# Recognizing a sigma factor with a helical minibinder

A protein surface that mixes nonpolar and charged side chains poses a double problem. A binder must cover the hydrocarbon while leaving each charged or hydrogen-bonding group either a partner or access to water. The surface here belongs to a sigma-70 family RNA polymerase sigma factor from Simiduia, possibly one domain of the protein, and the binder has 67 residues.

Target sequence: MKSNQDHAEQLWQQYASGIVRTLASYELDSQLREDLAQEIFCAIAQSVERILAAENPRAYVFRIAHNVAVDHVARQVRDKAETHEPGQLAQLQEQSSDAGSDCPAEQVHKNQQQAALARAVQQLAAPYRQVILLLLEDLSANEIADVLQVSAGAVRVRINRAKTELRSVLQDGRQ

Starting binder: MMSRREMLKEMLKIIKEMGLIGEEAYRFFKLAYLIMSDDGDDDEGIPARFEKEFREELEEYEKEARQ

Backbone model:
């Protein structure tokens, strides 16, 4: 018989890589992303019975991750606005641009090629980045609508807009 | 204008040039497919038949890369 802690670890092993990949759209700092991932694991552990009983456990797990990540972002914006001037927020964003951090020279070259497309995704506005990252985790438009708590029509509009933006970026550097 | 077969070949060529394997190759393939697909074609994800063709070609590429 497995305990809820055992099930939580199994759910995390199954979904952690996908969840962590989506966190880059909410938080640029790698240490804060690790903290966020731990918060999400705790939320999953508290919801094991509901996840296992859900009609779609996968969508429910990603919804938990989304809700925790959104709360995290709201706390970061509130804390910075209350303790720092807006210019400091812009400075922090400038400092925190997504740079790969584990880089021998050959590793840097390979990561730069991979990062070109990943950087284009990161430059999308948040609603469009969210739907693209969730599509990459093999969620359908209907499942994404459930995760984000918006209509499926809104999701499809966001997907189409994101695709248009990404096509434009990829075509920009070539004739 | 570009056919699905032509897209697959170009994606595999790029993946080979970048040295991508495994999950990173699949993520690049999925993103490239989404960018090139028409409206509404992929709101249920990548067609299973197309993904199977990609996985088979990627497996062959990875076998050759080990040589």
């Amino acid at each position: 018989m497995k305990s809820n802690q055992d099930h939580a670890e199994q759910l995390w092993q199954q979904y952690a890589s996908g969840i962590v990949r989506t966190l880059a759209s909410y938080e640029l700092d790698s240490q804060l992303r690790e903290d966020l991932a731990q918060e999400i694991f705790c939320a999953i552990a508290q919801s094991v019975e509901r996840i296992l009983a859900a009609e779609n456990p996968r969508a429910y797990v990603f919804r938990i991750a989304h809700n925790v990540a959104v709360d995290h972002v709201a706390r970061q914006v509130r804390d910075k606005a209350e303790t720092h001037e807006p210019g400091q927020l812009a400075q922090l964003q400038e400092q925190s641009s997504d740079a790969g951090s584990d880089c021998p020279a050959e590793q840097v070259h390979k990561n730069q090629q991979q990062a070109a497309l990943a950087r284009a995704v990161q430059q999308l506005a948040a609603p469009y980045r969210q739907v693209i990252l969730l599509l990459l985790e093999d969620l359908s438009a209907n499942e994404i609508a459930d995760v984000l708590q918006v209509s499926a029509g809104a999701v499809r509009v966001r997907i189409n807009r994101a695709k248009t933006e990404l096509r434009s970026v990829l075509q920009d550097g070539r004739q | 204008m570009m056919s699905r077969r032509e897209m697959l070949k170009e994606m595999l060529k790029i993946i080979k040039e970048m040295g991508l394997i495994g999950e990173e190759a699949y993520r690049f393939f999925k993103l490239a497919y989404l960018i090139m697909s028409d409206d509404g074609d992929d709101d249920e994800g990548i067609p299973a038949r197309f993904e199977k063709e990609f996985r088979e070609e990627l497996e062959e590429y990875e076998k050759e890369a080990r040589q």

Every structure and binding change described here is a computational prediction, not an observation. Each mutant is made from the best design so far and compared with it. Residues are the binder's unless identified as the target's. The starting design has no reliable placement on the target, so its side chains have no assignable contacts.

## Helix 2 and its neighbors

The first mutant, M18->P + K30->R + E44->Q, puts proline in helix 1, exchanges one cation for another in helix 2 and neutralizes a loop acid. Its predicted effect on binding is about neutral. The placement stays uncertain, and the starting design is kept.

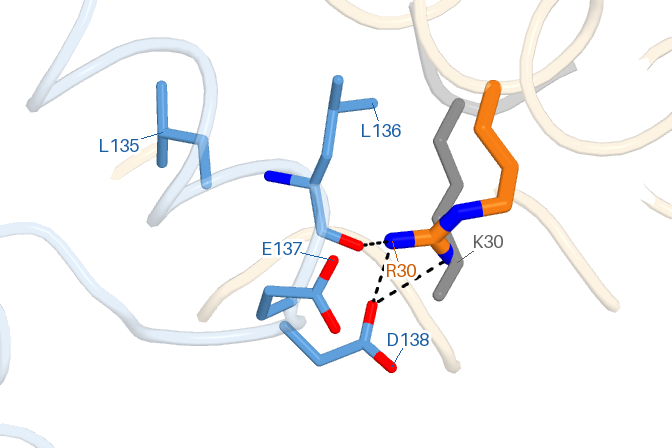
K30->R near target L135, L136, E137 and D138, with the old side chain in gray, the new one in orange and target residues in blue. Here and below, any dashes link polar atoms that lie close in one sampled model; the discussion ignores those that don't recur across predictions.

E23->H + L34->Y replaces an acid and an aliphatic side chain in helix 2 with polar rings. The substitutions are roughly neutral with respect to predicted affinity. No dependable pose emerges, and neither change is retained.

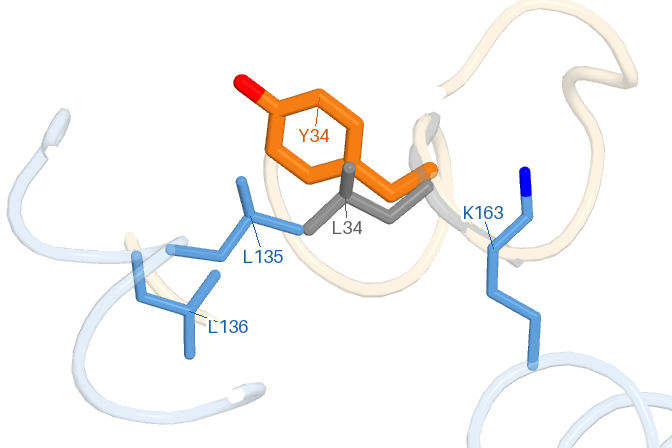
L34->Y near target L135, L136 and K163.

F28->Y + L31->V + D39->S adds a hydroxyl to one helix 2 residue, shortens another and removes a loop charge. On this prediction, binding would be weaker. Valine suits a helix less well than leucine, but with no settled pose the cause is open.

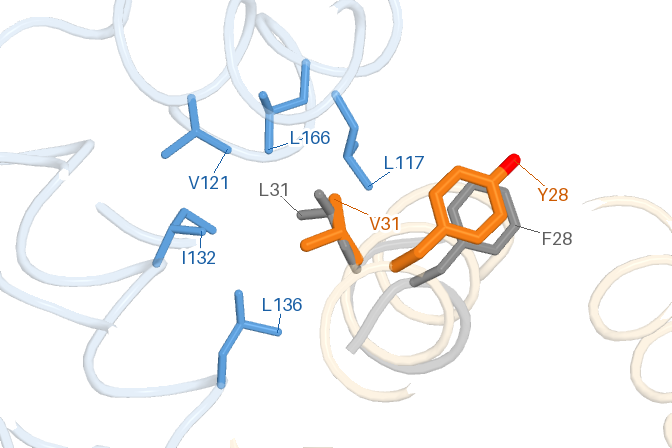
L31->V and F28->Y near target L117, V121, I132, L136 and L166.

L20->M + R27->Y + E44->P alters both loops flanking helix 2 and trades a cation within it for an aromatic ring. The computed effect is close to neutral. The binder still lacks a defined position, and the changes are dropped.

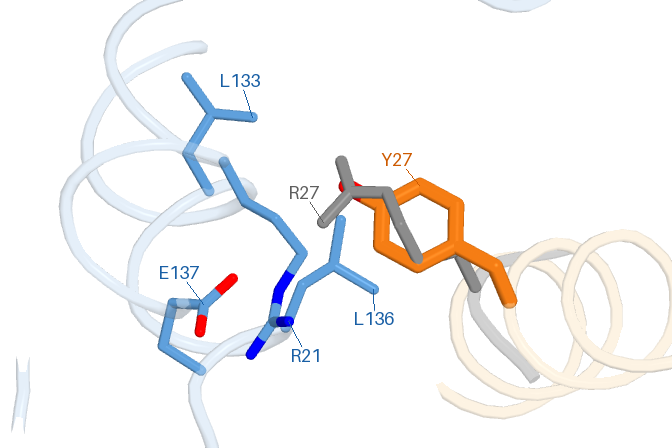
R27->Y near target R21, L133, L136 and E137.

M18->F + L31->Y places aromatic rings in helices 1 and 2. The pair reduces predicted affinity. Rings are harder to accommodate than flexible chains, although there are no trustworthy contacts to confirm crowding.

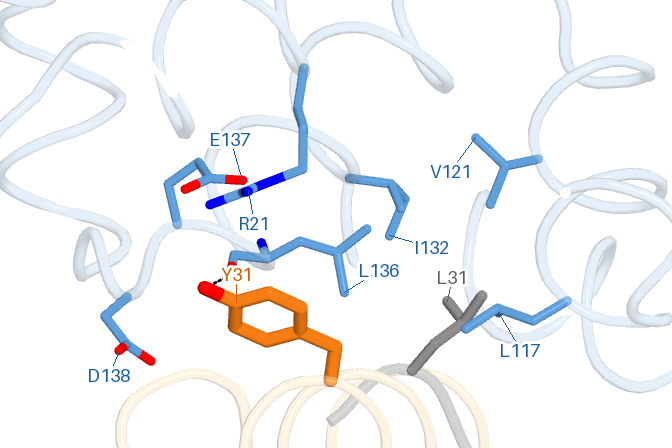
L31->Y near target R21, L117, V121, I132 and L136.

R27->K + S37->A keeps a positive charge in helix 2 and removes a hydroxyl from the following loop. Binding is expected to weaken. Both changes reduce hydrogen-bonding capacity, but the unresolved pose implicates no particular bond.

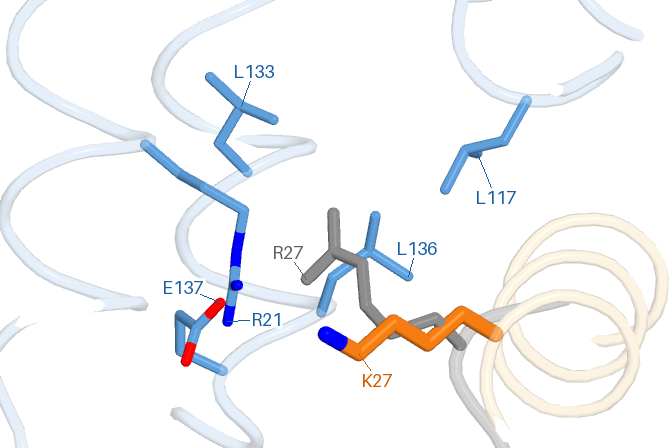
R27->K near target R21, L133, L136 and E137.

## The end of helix 2 and the acidic loop

I35->D + G40->Y turns a nonpolar helix residue into an acid and gives a loop glycine a large ring. The modelled effect is unfavorable for binding. Lost hydrophobic surface or lost loop flexibility could be responsible, and the placement is too uncertain to distinguish them.

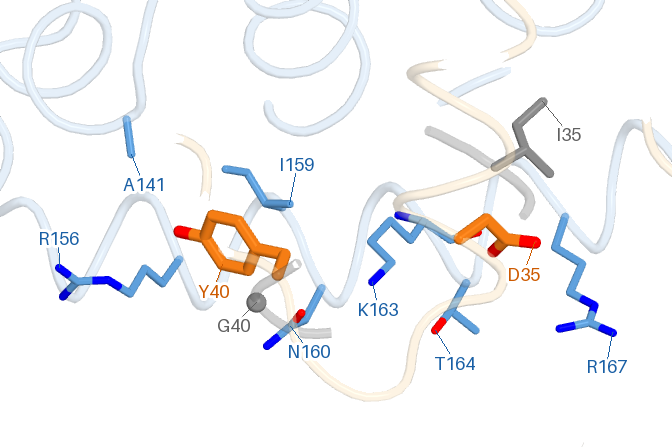
I35->D and G40->Y near target R156, I159, N160, K163 and R167.

L20->Y + L34->E + M36->I adds a ring before helix 2, and an acid and a branched side chain near its end. These substitutions lower predicted affinity. No reliable interface forms to explain the decline.

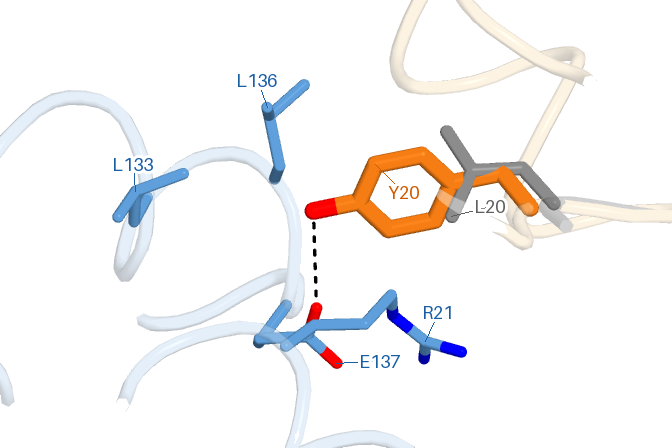
L20->Y near target R21, L133, L136 and E137, with the old binder laid onto the new pose.

K30->H + L34->F + S37->A brings rings to successive turns of helix 2 and again removes the loop hydroxyl. The prediction is for weaker binding, still without a firm pose. Both mutants containing A37 fare worse, but neither tests it alone.

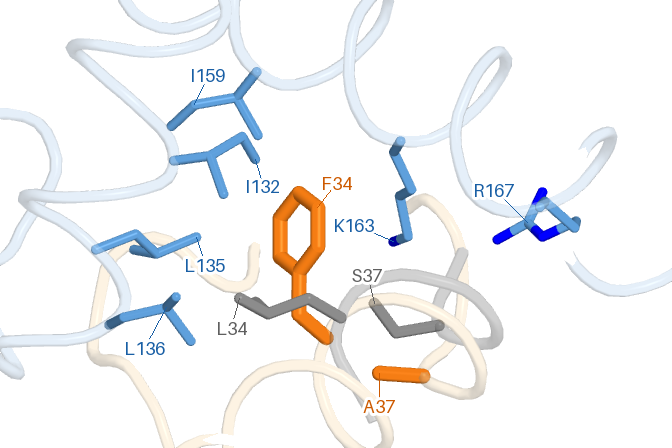
L34->F and S37->A near target I132, L135, L136, K163 and R167.

L31->S + I35->Y makes one aliphatic residue small and polar and its neighbor a turn away aromatic. The computed effect on binding is unfavorable. A nonpolar stripe along the helix may be disrupted, though its partners cannot be assigned.

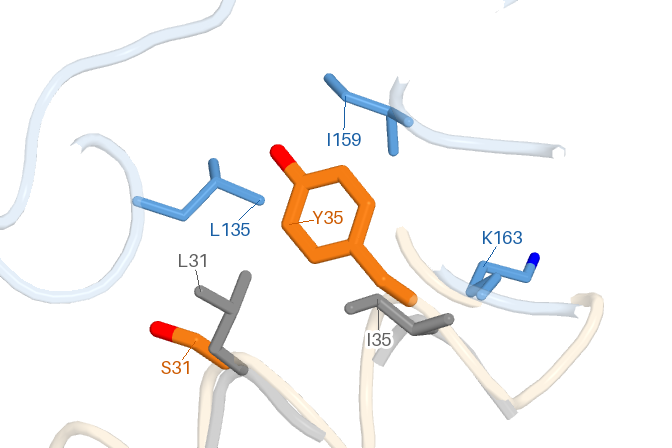
I35->Y and L31->S near target L135, I159 and K163, with the old binder laid onto the new pose.

K30->R + L31->Y + D43->F revisits two helix changes and replaces a loop acid with a ring. The combination reduces expected affinity and leaves the pose unresolved. Valine, serine and tyrosine at position 31 have all appeared in poorer mutants, suggesting a preference for leucine, though other changes always accompany them.

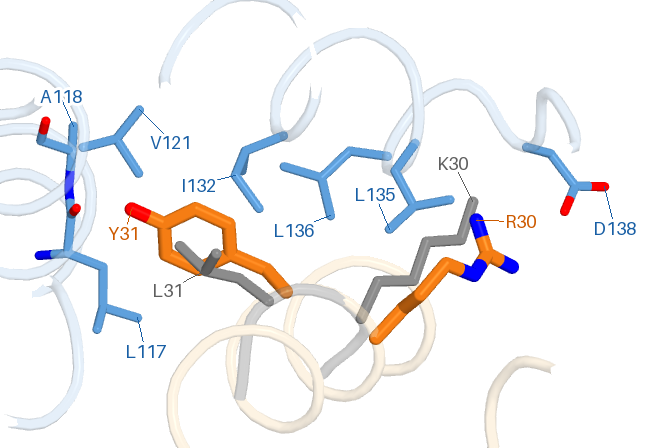
L31->Y and K30->R near target L117, V121, I132, L136 and D138.

## Helix 2 and the far end of the loop

F28->E + D43->Y exchanges a ring for an acid in helix 2 and an acid for a ring in the loop. Neither old residue has known partners. On this prediction, binding would be stronger, and the mutant becomes the best design so far.

The binder now has a credible pose. E28 lies against target L117 and hydrogen-bonds to the backbone of target L117 and A118. These residues sit near the start of a helix, where free backbone NH groups can welcome a carboxylate, an interaction unavailable to phenylalanine. Y43 rests on target L135 and I159 and hydrogen-bonds to target N160, using both the nonpolar and polar character of tyrosine. Either change, or both, could account for the gain.

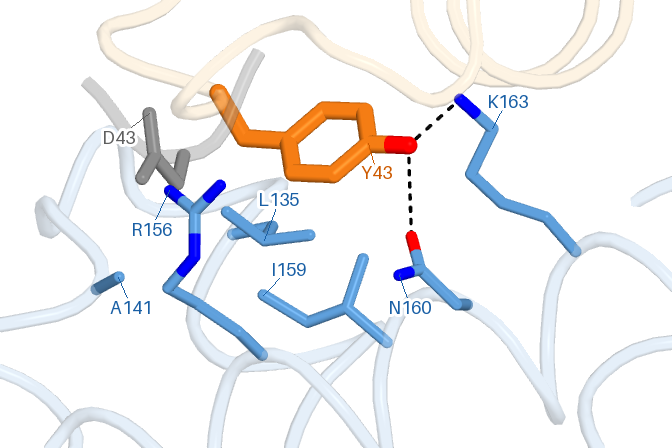
D43->Y near target L135, R156, I159, N160 and K163.

A32->V + D42->K enlarges a helix 2 residue that only grazes target L117 and reverses the charge of a loop residue with no persistent target contact. The predicted effect is unfavorable, and the defined pose is lost. Valine may crowd the helix, or lysine may be unwelcome near the target's basic residues, but the sparse original contacts establish neither.

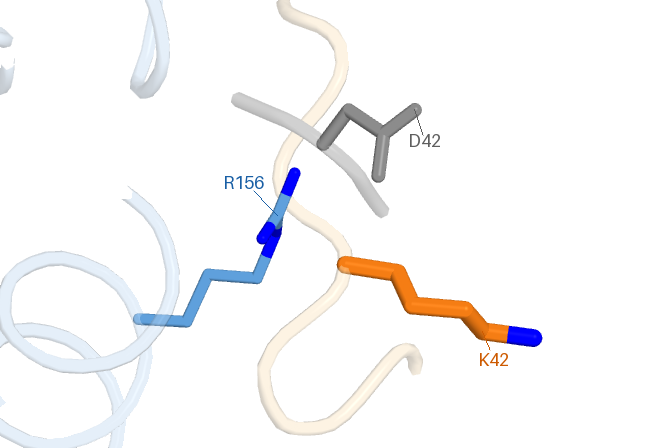
D42->K near target R156.

R27->Q + E28->H + D42->E alters two interface residues and lengthens that loop acid. R27 forms a salt bridge with target E137 and lies against target L136 and R21, despite sharing the latter's charge. E28 holds the backbone of target L117 and A118. The substitutions reduce predicted affinity, and the placement again becomes unreliable. Glutamine cannot form the salt bridge and histidine is a poor stand-in for a carboxylate, so the loss of either anchor is a plausible cause.

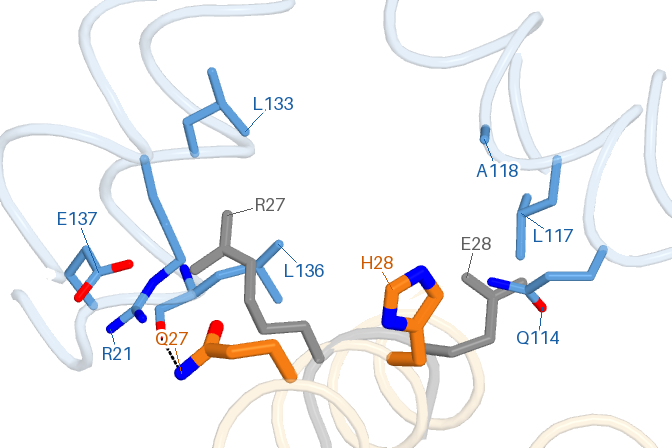
R27->Q and E28->H near target R21, L117, A118, L136 and E137.

## The edge at target L136 and D138

M18->Q + K30->Y + P47->L touches all three helices. M18 just brushes target A116, and P47 has no lasting target contact. K30 rests on target L136, hydrogen-bonds to its backbone and forms a salt bridge with target D138. On this prediction, binding would be much stronger, and all three changes enter the best design so far.

Q18 makes no steady contact with the target. Y30 gives up the lysine's polar bonds but still covers target L136, while L47 lies against target D138 and hydrogen-bonds to it through the backbone. Unlike proline, leucine has a backbone NH to donate, which may give the acid a replacement partner.

Elsewhere, M11 meets target L170, L34 meets target L136 and E23 forms a salt bridge with target R21, while L31 loses touch with target A118. The gain may therefore reflect a broader settling of the interface, and no single change can be credited.

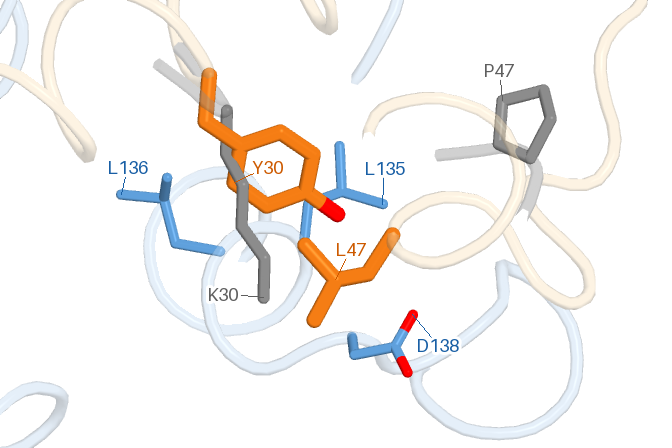
K30->Y and P47->L near target L135, L136 and D138.

M2->R + L47->P adds a cation at the N terminus, where M2 has no stable target contact, and restores proline in place of the leucine bonded to target D138. The modelled effect is unfavorable for binding. P47 still touches target D138 but loses the hydrogen bond, consistent with a need for the backbone NH. R2 also approaches the like charge of target R174, and R27 no longer rests on target L136, so proline need not be the only cause.

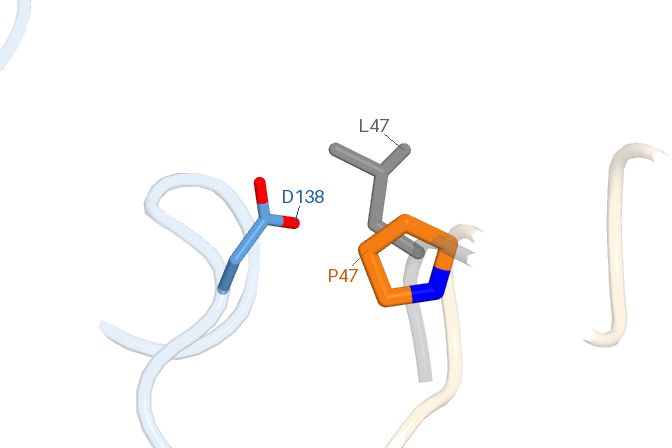
L47->P beside target D138.

## The loop beside target N160 and K163

G40->I + I46->N + E59->K changes one loop position and two in helix 3. G40 and E59 have no consistent target partners, and I46 only skims target D138. The substitutions reduce computed affinity.

N46 makes marginal contact with target L135 and D138, and K59 remains unengaged. I40 presses against target K163, and D38 gains a salt bridge with target R167. However, S37 and the backbone of D38 lose hydrogen bonds to target K163, and D39 no longer lies against target N160. The branched side chain probably distorts a loop whose existing contacts are worth more than the new ones.

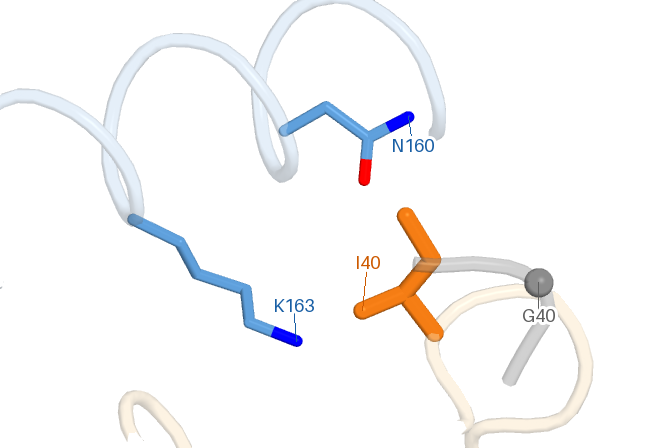
G40->I near target N160 and K163.

Y30->K + G40->I returns lysine to the position where tyrosine covers target L136 and again replaces the noncontacting glycine. Binding is predicted to be much weaker. K30 keeps contact with target L136 and regains the salt bridge with target D138. I40 again meets target K163, and the same contacts of S37, D38 and D39 disappear.

That repetition points to isoleucine as the source of the loop disturbance. The larger decline also suggests that tyrosine serves better than lysine at position 30, salt bridge notwithstanding, though the two I40 mutants differ at other positions too.

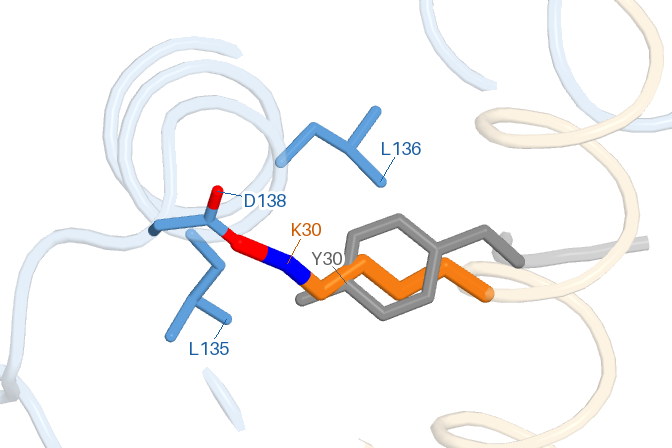
Y30->K near target L135, L136 and D138.

## The interface as a whole

The best design overall carries M18->Q + F28->E + K30->Y + D43->Y + P47->L. It is predicted to bind far better than the starting design, and its modelled interface is well defined.

Final binder: MMSRREMLKEMLKIIKEQGLIGEEAYREFYLAYLIMSDDGDDYEGILARFEKEFREELEEYEKEARQ

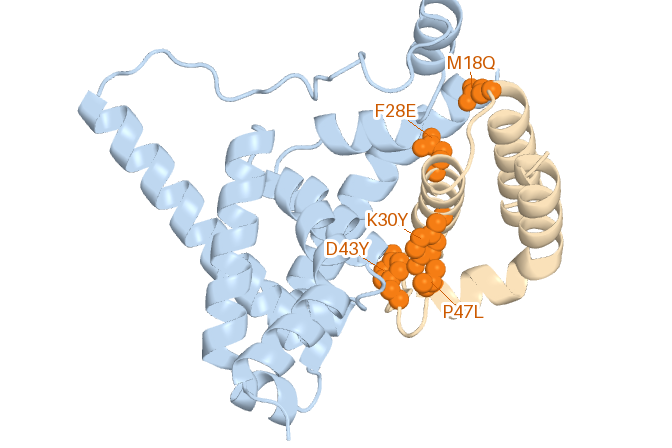
The final complex, with the target in pale blue, the binder in pale orange and side chains that differ from the start as orange spheres.

The predictions favor a nonpolar face on helix 2. L31 covers target L117, V121 and L136, while Y30 meets target L136 and L34 meets target L135 and L136. I35 lies among target L117, K163, L166, R167 and L170, with M11 and M36 also reaching target L170.

Around this face, they favor precisely placed polar groups. An acid at position 28 engages the backbone of target A116 through A118, and E23 and R27 pair with target R21 and E137, respectively. In the loop, S37 and the D38 backbone hydrogen-bond to target K163, and D39 forms salt bridges with target K163 and R167. Tyrosine at position 43 covers target L135 and I159, with its hydrogen bond now going to target K163. Position 47 appears to need a backbone NH for target D138.

Although each was tested only alongside other changes, the predictions argue against replacing L31 or I35, removing the charges at positions 27 and 28 together, and introducing bulk at position 40 or proline at position 47. Above all, they favor aliphatic packing bordered by tyrosines and well-matched polar groups, with a glycine that lets the loop follow the target's surface.